# Fitting a nanobody to a monooxygenase surface

How does a binder grip a surface that mixes greasy side chains, exposed backbone and positive charge? This site on an antibiotic biosynthesis monooxygenase from Actinomycetota offers all three: a helix bearing small residues and arginines lies beside a hydrophobic patch of strands and loops.

Target sequence: MHTVIVTLKAQPGKGQVIVDALAASLPDTRAYAGCKLVETYVDEDDPDTIILWEKWDERASQGTYMAWRGTQTPSPELAGALAAAPTFVHYTLKPGV

Starting nanobody (VHH): QVQLVESGGGLVQAGGSLRLSCAASGFTSNIYQAGWYRQAPGKEREFVAAIEVSTGITYYADSVKGRFTISRDNAKNTVYLQMNSLKPEDTAVYYCAVLVLGDPGGGYQTTYWGQGTQVTVSS

Predicted complex (target, then binder):
């Protein structure tokens, strides 16, 4: 089980545009081979900061998902709402902590 | 101007080898992945191999594991695909692709494609 946290920075006042665009696209992410969980969180103190909490069978599953998305039509709503490149951070679970 | 230039395609007998190269230029955003895809006549474009630029981690389609190796020359901004033990089923147009995150006007991610290079494997 592999964990990825994705951070999305919206342009000022466009956090909800990001959330709405994710609601449209994340069902396809959840259906992709090896995806086990995707949850969306909004920073309580900054509504323009959104994170995705993702769990995958392995890191390679997320890597091949990103390659697959490269063959898909991009979301123009996300394009107009992002202030910065998304960041991806990969984590190792520490059992028993 | 973003440009991807593939080279190294050609005709080869089954069991042979080819090395594809892809030179990338004109990128102003961070490249997340660079990789290779292929499309045979009448089929959808399929993933072959990718390398994650920041970590060097590689990914392969099951159909090519153990036969193909992707690598990157950081100094030349070039991605290579070494194809060994080629089979007639590997016949396709091979496309270099670069995945960029947060490119202006491109949204969450944008994929840039090369023009493709033909690989033909004869039996």
């Amino acid at each position: 089980m592999h964990t990825v946290i994705v951070t999305l920075k919206a342009q000022p006042g466009k956090g909800q545009v990001i959330v709405d665009a994710l609601a449209a696209s994340l069902p396809d992410t959840r259906a992709y081979a090896g995806c086990k969980l995707v949850e969306t969180y909004v920073d309580e103190d900054d509504p323009d900061t959104i994170i995705l909490w993702e769990k995958w069978d392995e890191r390679a599953s997320q890597g091949t998902y990103m390659a697959w998305r490269g063959t898909q039509t991009p979301s123009p709503e996300l394009a107009g709402a992002l202030a910065a490149a998304p960041t991806f951070v990969h984590y190792t679970l520490k059992p028993g902590v | 101007q973003v440009q991807l230039v593939e080279s190294g395609g050609g005709l080869v007998q089954a069991g042979g080898s080819l090395r594809l190269s892809c030179a990338a230029s004109g990128f102003t955003s961070n490249i997340y992945q660079a990789g290779w895809y292929r499309q045979a006549p009448g089929k959808e474009r399929e993933f072959v191999a990718a390398i994650e630029v920041s970590t060097g981690i590689t990914y392969y389609a099951d159909s090519v594991k153990g036969r193909f190796t992707i690598s990157r020359d950081n100094a030349k901004n070039t991605v290579y695909l070494q194809m060994n033990s080629l089979k007639p089923e590997d016949t396709a147009v091979y496309y270099c692709a670069v995945l960029v995150l947060g490119d202006p006007g491109g949204g969450y991610q944008t994929t840039y494609w090369g023009q493709g290079t033909q690989v033909t494997v004869s039996s």

Every structure and binding change here comes from a computational assessment of predicted interfaces, not from measurement. Residues are numbered sequentially along each chain, not by an antibody scheme.

## 1. Position 101

Q: Is the variant with leucine 101 to glycine, in the binder's CDR3 loop, a stronger binder?

A: No, it is predicted to be far weaker. Leu101 rests against the target's Phe88, and without its side chain the candidate cannot be placed reliably. Lost hydrophobic contact and a floppier loop are both plausible causes. The starting design remains the current lead.

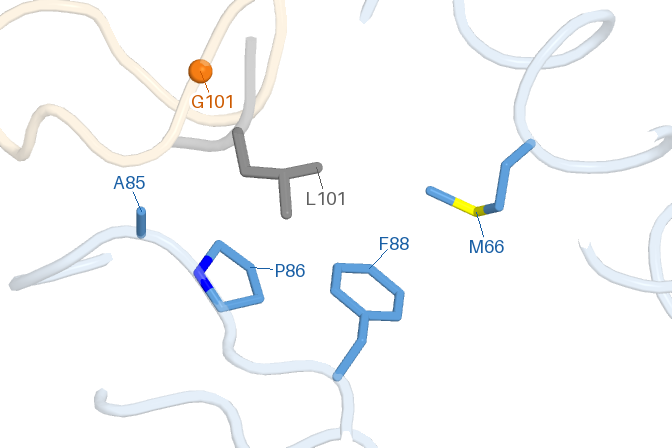
Leucine 101 to glycine, with the old side chain in gray, the new residue in orange, and target Met66, Ala85, Pro86 and Phe88 in blue. Dashes in these pictures mark polar contacts in a single prediction; the text follows the consensus of the predictions, so the two can differ.

## 2. Position 107

Q: Does glycine 107 to serine, in CDR3, raise binding?

A: It doesn't; predicted binding is flat. Glycine grazes the target's Ala79 and Leu82, while serine grazes Pro74 and Ala79. The binder's Tyr108 also reaches Ala79, without evident benefit. Glycine stays.

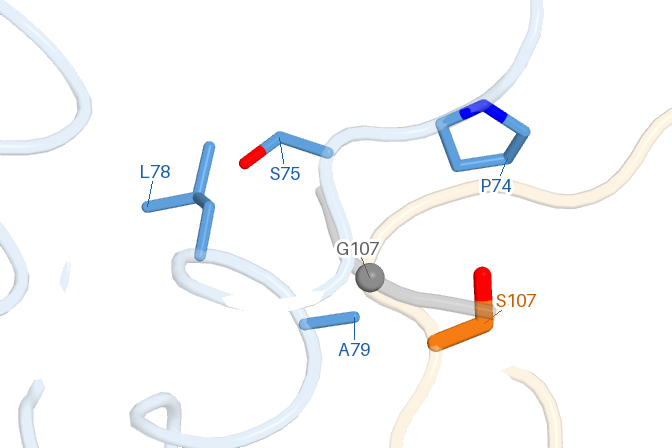
Glycine 107 to serine, near target Pro74, Ser75, Leu78 and Ala79.

## 3. Positions 59 and 102

Q: Do tyrosine 59 to aspartate in CDR2 and glycine 102 to serine in CDR3 leave binding intact?

A: No, they severely impair predicted binding. In the current lead, Tyr59 covers the target's Ala60 and Gly63, and Gly102 skims its Ala85 and Pro86. The candidate has no dependable bound arrangement, and this pairing cannot show which substitution is responsible. Both are dropped.

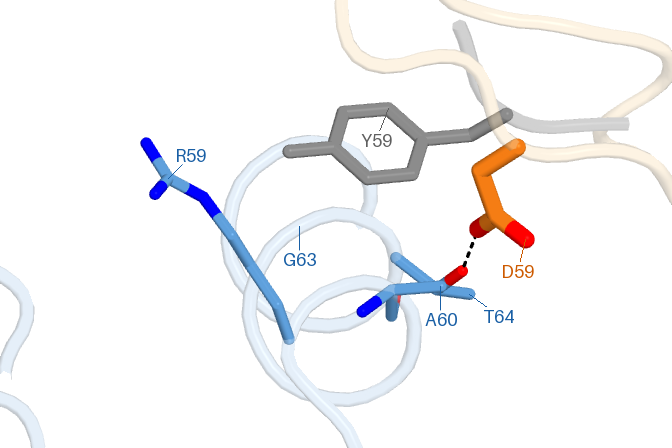
Tyrosine 59 to aspartate, near target Arg59, Ala60, Gly63 and Thr64.

## 4. Positions 55 and 57

Q: Any binding penalty from threonine 55 to valine with isoleucine 57 to methionine, both in CDR2?

A: None; the prediction is a bonus. Before and after, residue 55 brushes the target's Arg59 and residue 57 leans on it. Nonpolar valine and flexible methionine may suit the arginine's hydrocarbon stem, though the unchanged contacts do not establish this. Both enter the current lead.

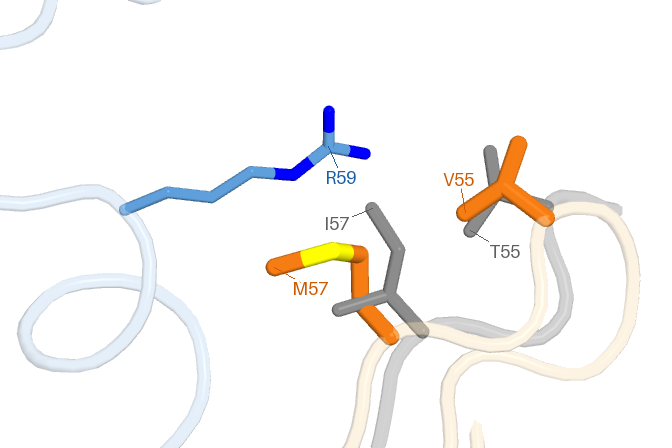
Isoleucine 57 to methionine and threonine 55 to valine, beside target Arg59.

## 5. Position 102

Q: Does glycine 102 to alanine make a stronger binder?

A: No, it is expected to bind about as well. Light contact moves from the target's Ala85 and Pro86 to Ala84 and Ala85, and the binder's Thr111 stops resting on target Gly70. A methyl group seems tolerable here, but it is not kept.

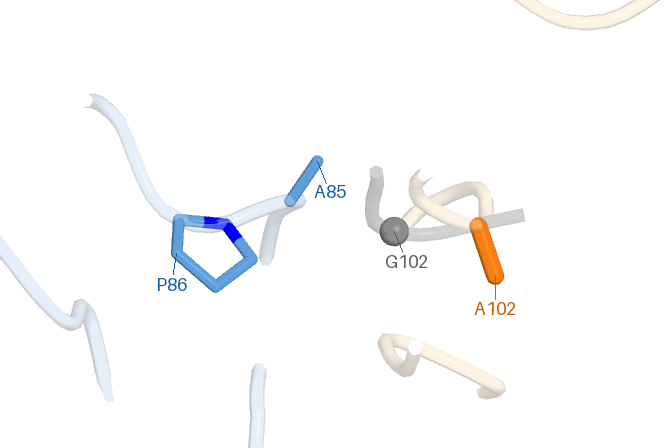
Glycine 102 to alanine, beside target Ala85 and Pro86.

## 6. Positions 56, 109 and 110

Q: Do glycine 56 to aspartate, glutamine 109 to leucine and threonine 110 to glycine together raise binding?

A: They do, in the prediction. In CDR3, Gln109 lies against the target's Arg69; leucine keeps that contact and adds Met66, a fitting nonpolar partner. Residues 56 in CDR2 and 110 in CDR3 have no lasting target contact in either form. The binder's Leu99 shifts from target Met66 to Gly70, and its Tyr108 leaves target Leu82. Leu109 is a plausible contributor, but its effect is not isolated. All three substitutions carry forward.

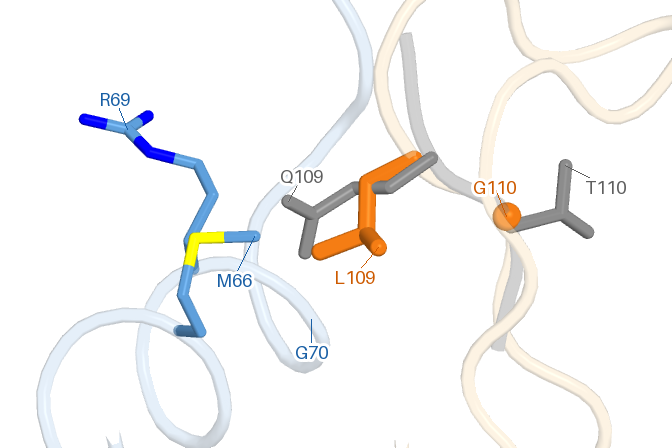
Glutamine 109 to leucine and threonine 110 to glycine, with target Met66, Arg69 and Gly70.

## 7. Position 108

Q: Does tyrosine 108 to histidine, in CDR3, leave binding intact?

A: No, it impairs modelled binding. Tyr108 nestles among the target's Leu8, Met66, Leu78, Pro86 and Phe88. Histidine holds none of them steadily, probably because a smaller, more polar ring suits this greasy patch poorly. The binder's neighboring Leu109 also lets go of target Met66 and Arg69. Tyrosine stays.

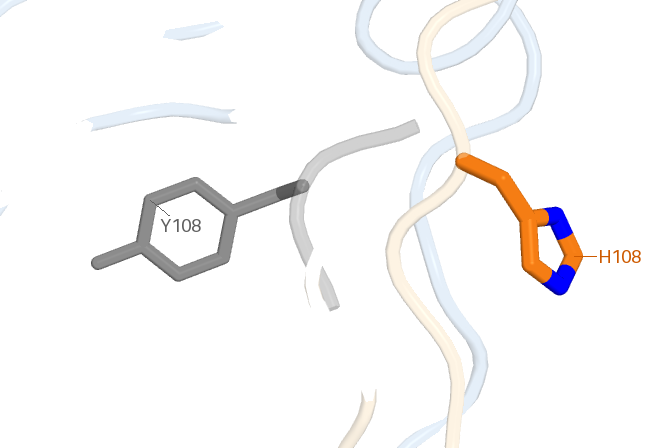
Tyrosine 108 to histidine, with the old binder laid onto the new pose and no target residue close enough to draw.

## 8. Position 55

Q: Any binding penalty from valine 55 to tyrosine?

A: Yes, a predicted penalty. Like valine, the larger ring only brushes the target's Arg59, so its bulk appears to buy nothing. Elsewhere, the binder's Tyr108 trades target Phe88 for Leu82, while its Tyr32 picks up Phe88. The local contacts do not explain the loss. Valine stays.

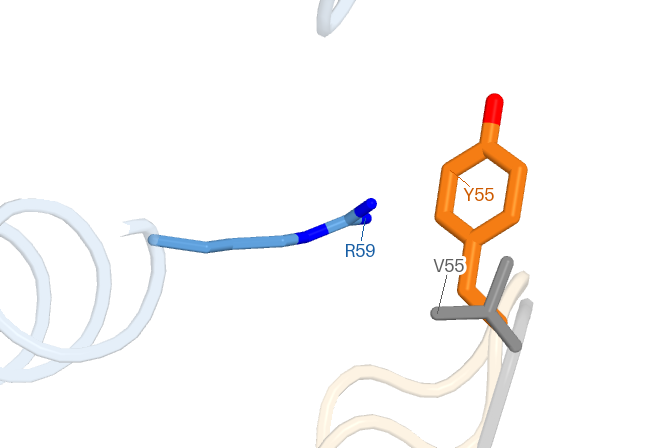
Valine 55 to tyrosine, beside target Arg59.

## 9. Position 32

Q: Is the variant with tyrosine 32 to asparagine, in CDR1, a stronger binder?

A: No, it is computed to be weaker. Tyr32 presses against the target's Met66, which asparagine hardly reaches. Aromatic rings pair well with methionine, and a short amide is probably a poor replacement, even with the binder's Leu99 moving from target Gly70 to Met66. The current lead stands.

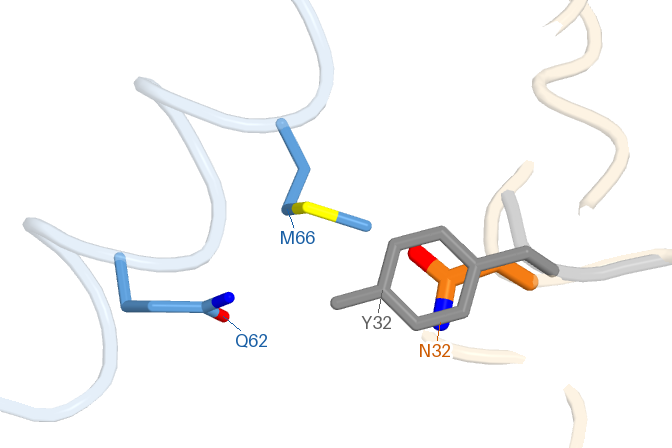
Tyrosine 32 to asparagine, near target Gln62 and Met66.

## 10. Positions 59, 102 and 109

Q: Does combining tyrosine 59 to tryptophan, glycine 102 to valine and leucine 109 to tyrosine raise binding?

A: It doesn't; predicted binding falls sharply. Trp59 keeps the target's Ala60 and Gly63 and adds a hydrogen bond to Thr64. Val102 settles on target Ala85, and Tyr109 keeps target Arg69 while exchanging Met66 for Gly70. However, the binder's framework Tyr37 loses its backbone hydrogen bond to target Ala67 and its contact with Ala67 and Thr71. The combined bulk may lever the framework off the helix. None is kept.

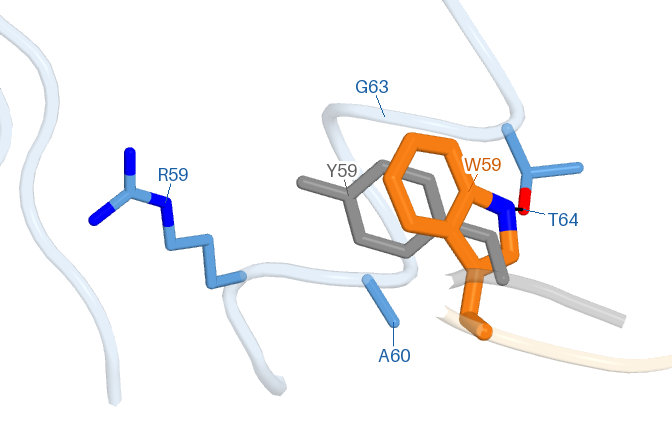
Tyrosine 59 to tryptophan, with target Arg59, Ala60, Gly63 and Thr64.

## 11. Position 34

Q: Does alanine 34 to isoleucine, in CDR1, leave binding intact?

A: Yes, and it improves predicted binding. Neither residue touches the target consistently, so contacts offer no explanation. Isoleucine might fill space within the nanobody and steady its loops. It joins the current lead.

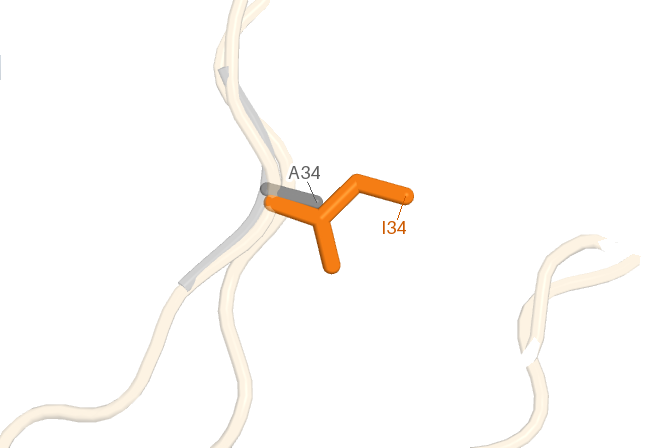
Alanine 34 to isoleucine, with no target residue near enough to draw.

## 12. Positions 32, 102 and 108

Q: Any binding penalty from tyrosine 32 to glutamate, glycine 102 to tyrosine and tyrosine 108 to leucine?

A: Yes, a large one is predicted. Glu32 gives up the target's Met66. Leu108 meets target Leu78, Leu82 and Pro86 but no longer Leu8, Met66 or Phe88. Tyr102 spreads over target Leu82, Ala84 and Ala85. New loop contacts apparently cannot replace those lost on the helix and strands, though the individual effects are unresolved. The candidate is set aside.

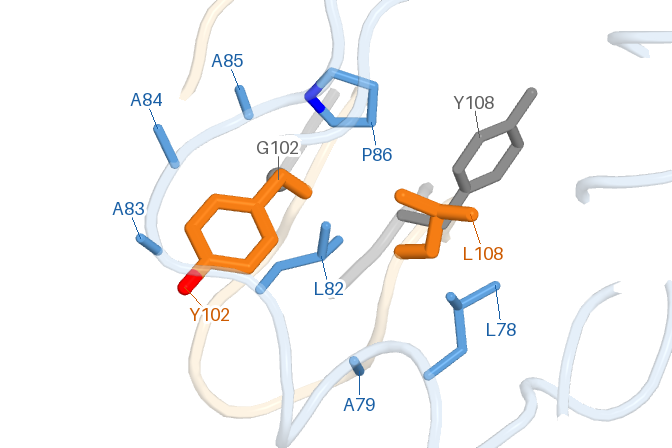
Tyrosine 108 to leucine and glycine 102 to tyrosine, with target residues including Leu78, Leu82, Ala84, Ala85 and Pro86.

## 13. Position 108

Q: Does tyrosine 108 to lysine give a stronger binder?

A: No, it is modelled as much weaker. Lysine finds no stable contact, the nanobody shifts, and its Leu109 again loses target Met66 and Arg69. Burying a charge among hydrophobic residues is costly, which likely keeps lysine out of the patch. Tyrosine is retained.

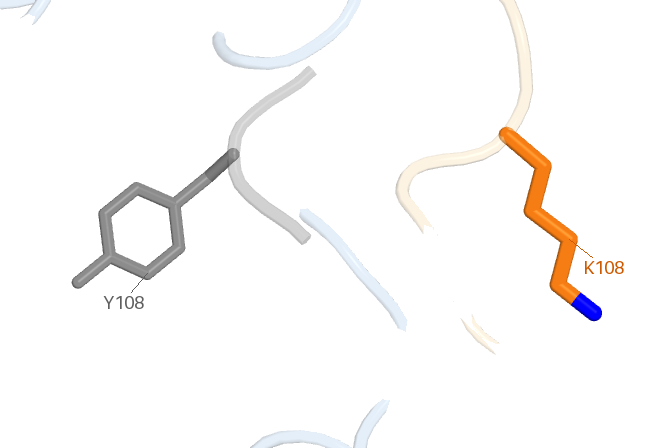
Tyrosine 108 to lysine, with the old binder laid onto the new pose and no target residue within drawing range.

## 14. Positions 32, 52 and 99

Q: Do tyrosine 32 to glycine, glutamate 52 to arginine and leucine 99 to tyrosine raise binding?

A: They don't; computed binding drops steeply, and no trustworthy pose emerges. In the current lead, Tyr32 meets target Met66, Glu52 in CDR2 forms a salt bridge with target Arg59, and Leu99 in CDR3 sits on target Gly70. A missing ring, charge repulsion and crowding could each contribute. All three are discarded.

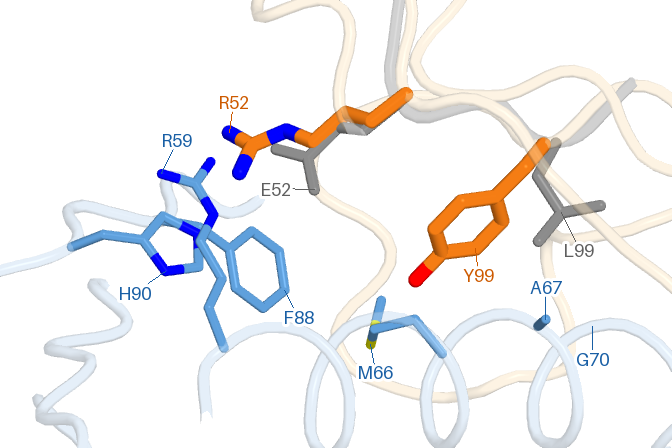
Leucine 99 to tyrosine and glutamate 52 to arginine, laid onto the earlier design's pose, with target residues including Arg59, Met66 and Gly70.

## 15. Position 102

Q: Does glycine 102 to serine alone leave binding intact?

A: No, it greatly impairs predicted binding. Serine still skims the target's Ala85 but not Pro86, and the binder's Tyr108 loses target Leu8. Since alanine is tolerated in an earlier lead, the hydroxyl may be what unsettles the loop, although these small changes hardly explain so large a loss. Serine could also account for candidate 3, leaving the effect of Asp59 unknown. Glycine stays.

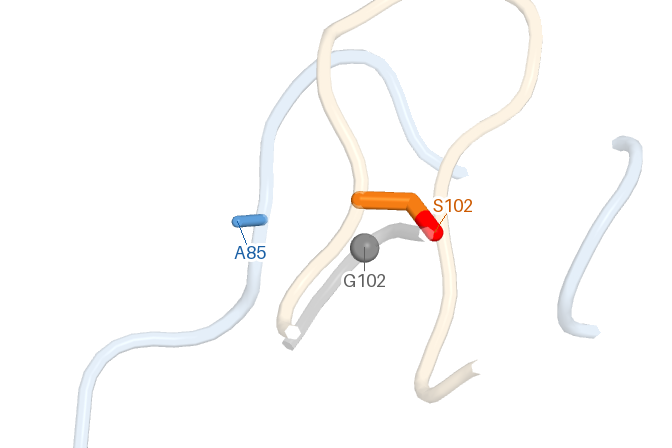
Glycine 102 to serine, beside target Ala85.

## 16. Position 59

Q: Any binding penalty from tyrosine 59 to leucine?

A: None; predicted binding improves. Leucine covers the target's Ala60 and Gly63 as tyrosine does. The binder's Val55 now rests fully against target Arg59, and its Met57 reaches Ala60, suggesting that the smaller side chain lets CDR2 settle closer. The substitution is kept.

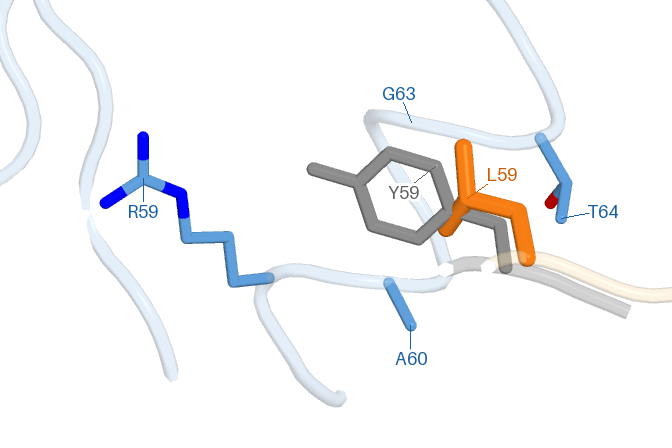
Tyrosine 59 to leucine, with target Arg59, Ala60, Gly63 and Thr64.

## What this target wants

Candidate 16 is the best design overall, with predicted binding far better than the start. It carries Ile34, Val55, Asp56, Met57, Leu59, Leu109 and Gly110.

Final sequence: QVQLVESGGGLVQAGGSLRLSCAASGFTSNIYQIGWYRQAPGKEREFVAAIEVSVDMTLYADSVKGRFTISRDNAKNTVYLQMNSLKPEDTAVYYCAVLVLGDPGGGYLGTYWGQGTQVTVSS

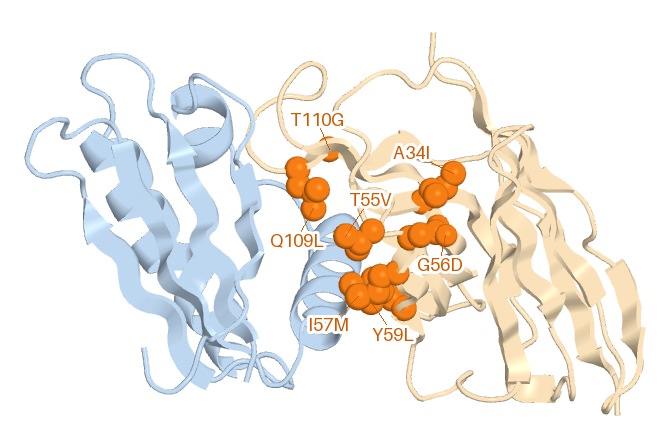
The final complex, with the target pale blue, the binder pale orange and side chains that differ from the start as orange spheres.

The predictions favor hydrophobic coverage around the target's Met66 and Phe88. On the binder, that means tyrosine at 108 and 32 and leucine at 101, with Leu109 alongside. In CDR2 they favor moderately sized nonpolar residues at 55, 57 and 59, next to the salt bridge from Glu52 to target Arg59. Isoleucine is preferred to alanine at 34, apparently for an indirect reason.

Along the target's helix, the binder's Gln33, Tyr37 and Thr111 hydrogen-bond to the backbone of Gly63, Ala67 and Gly70, respectively. Its Phe47, Leu99 and Trp113 add surface contact. None of these positions is varied alone, so their importance is inferred from the modelled structure.

The predictions disfavor histidine or lysine at binder position 108, glycine at 101, asparagine at 32, tyrosine at 55 and serine at 102, where glycine or alanine serves. They also caution against bulky combinations that gain new contacts while giving up established ones.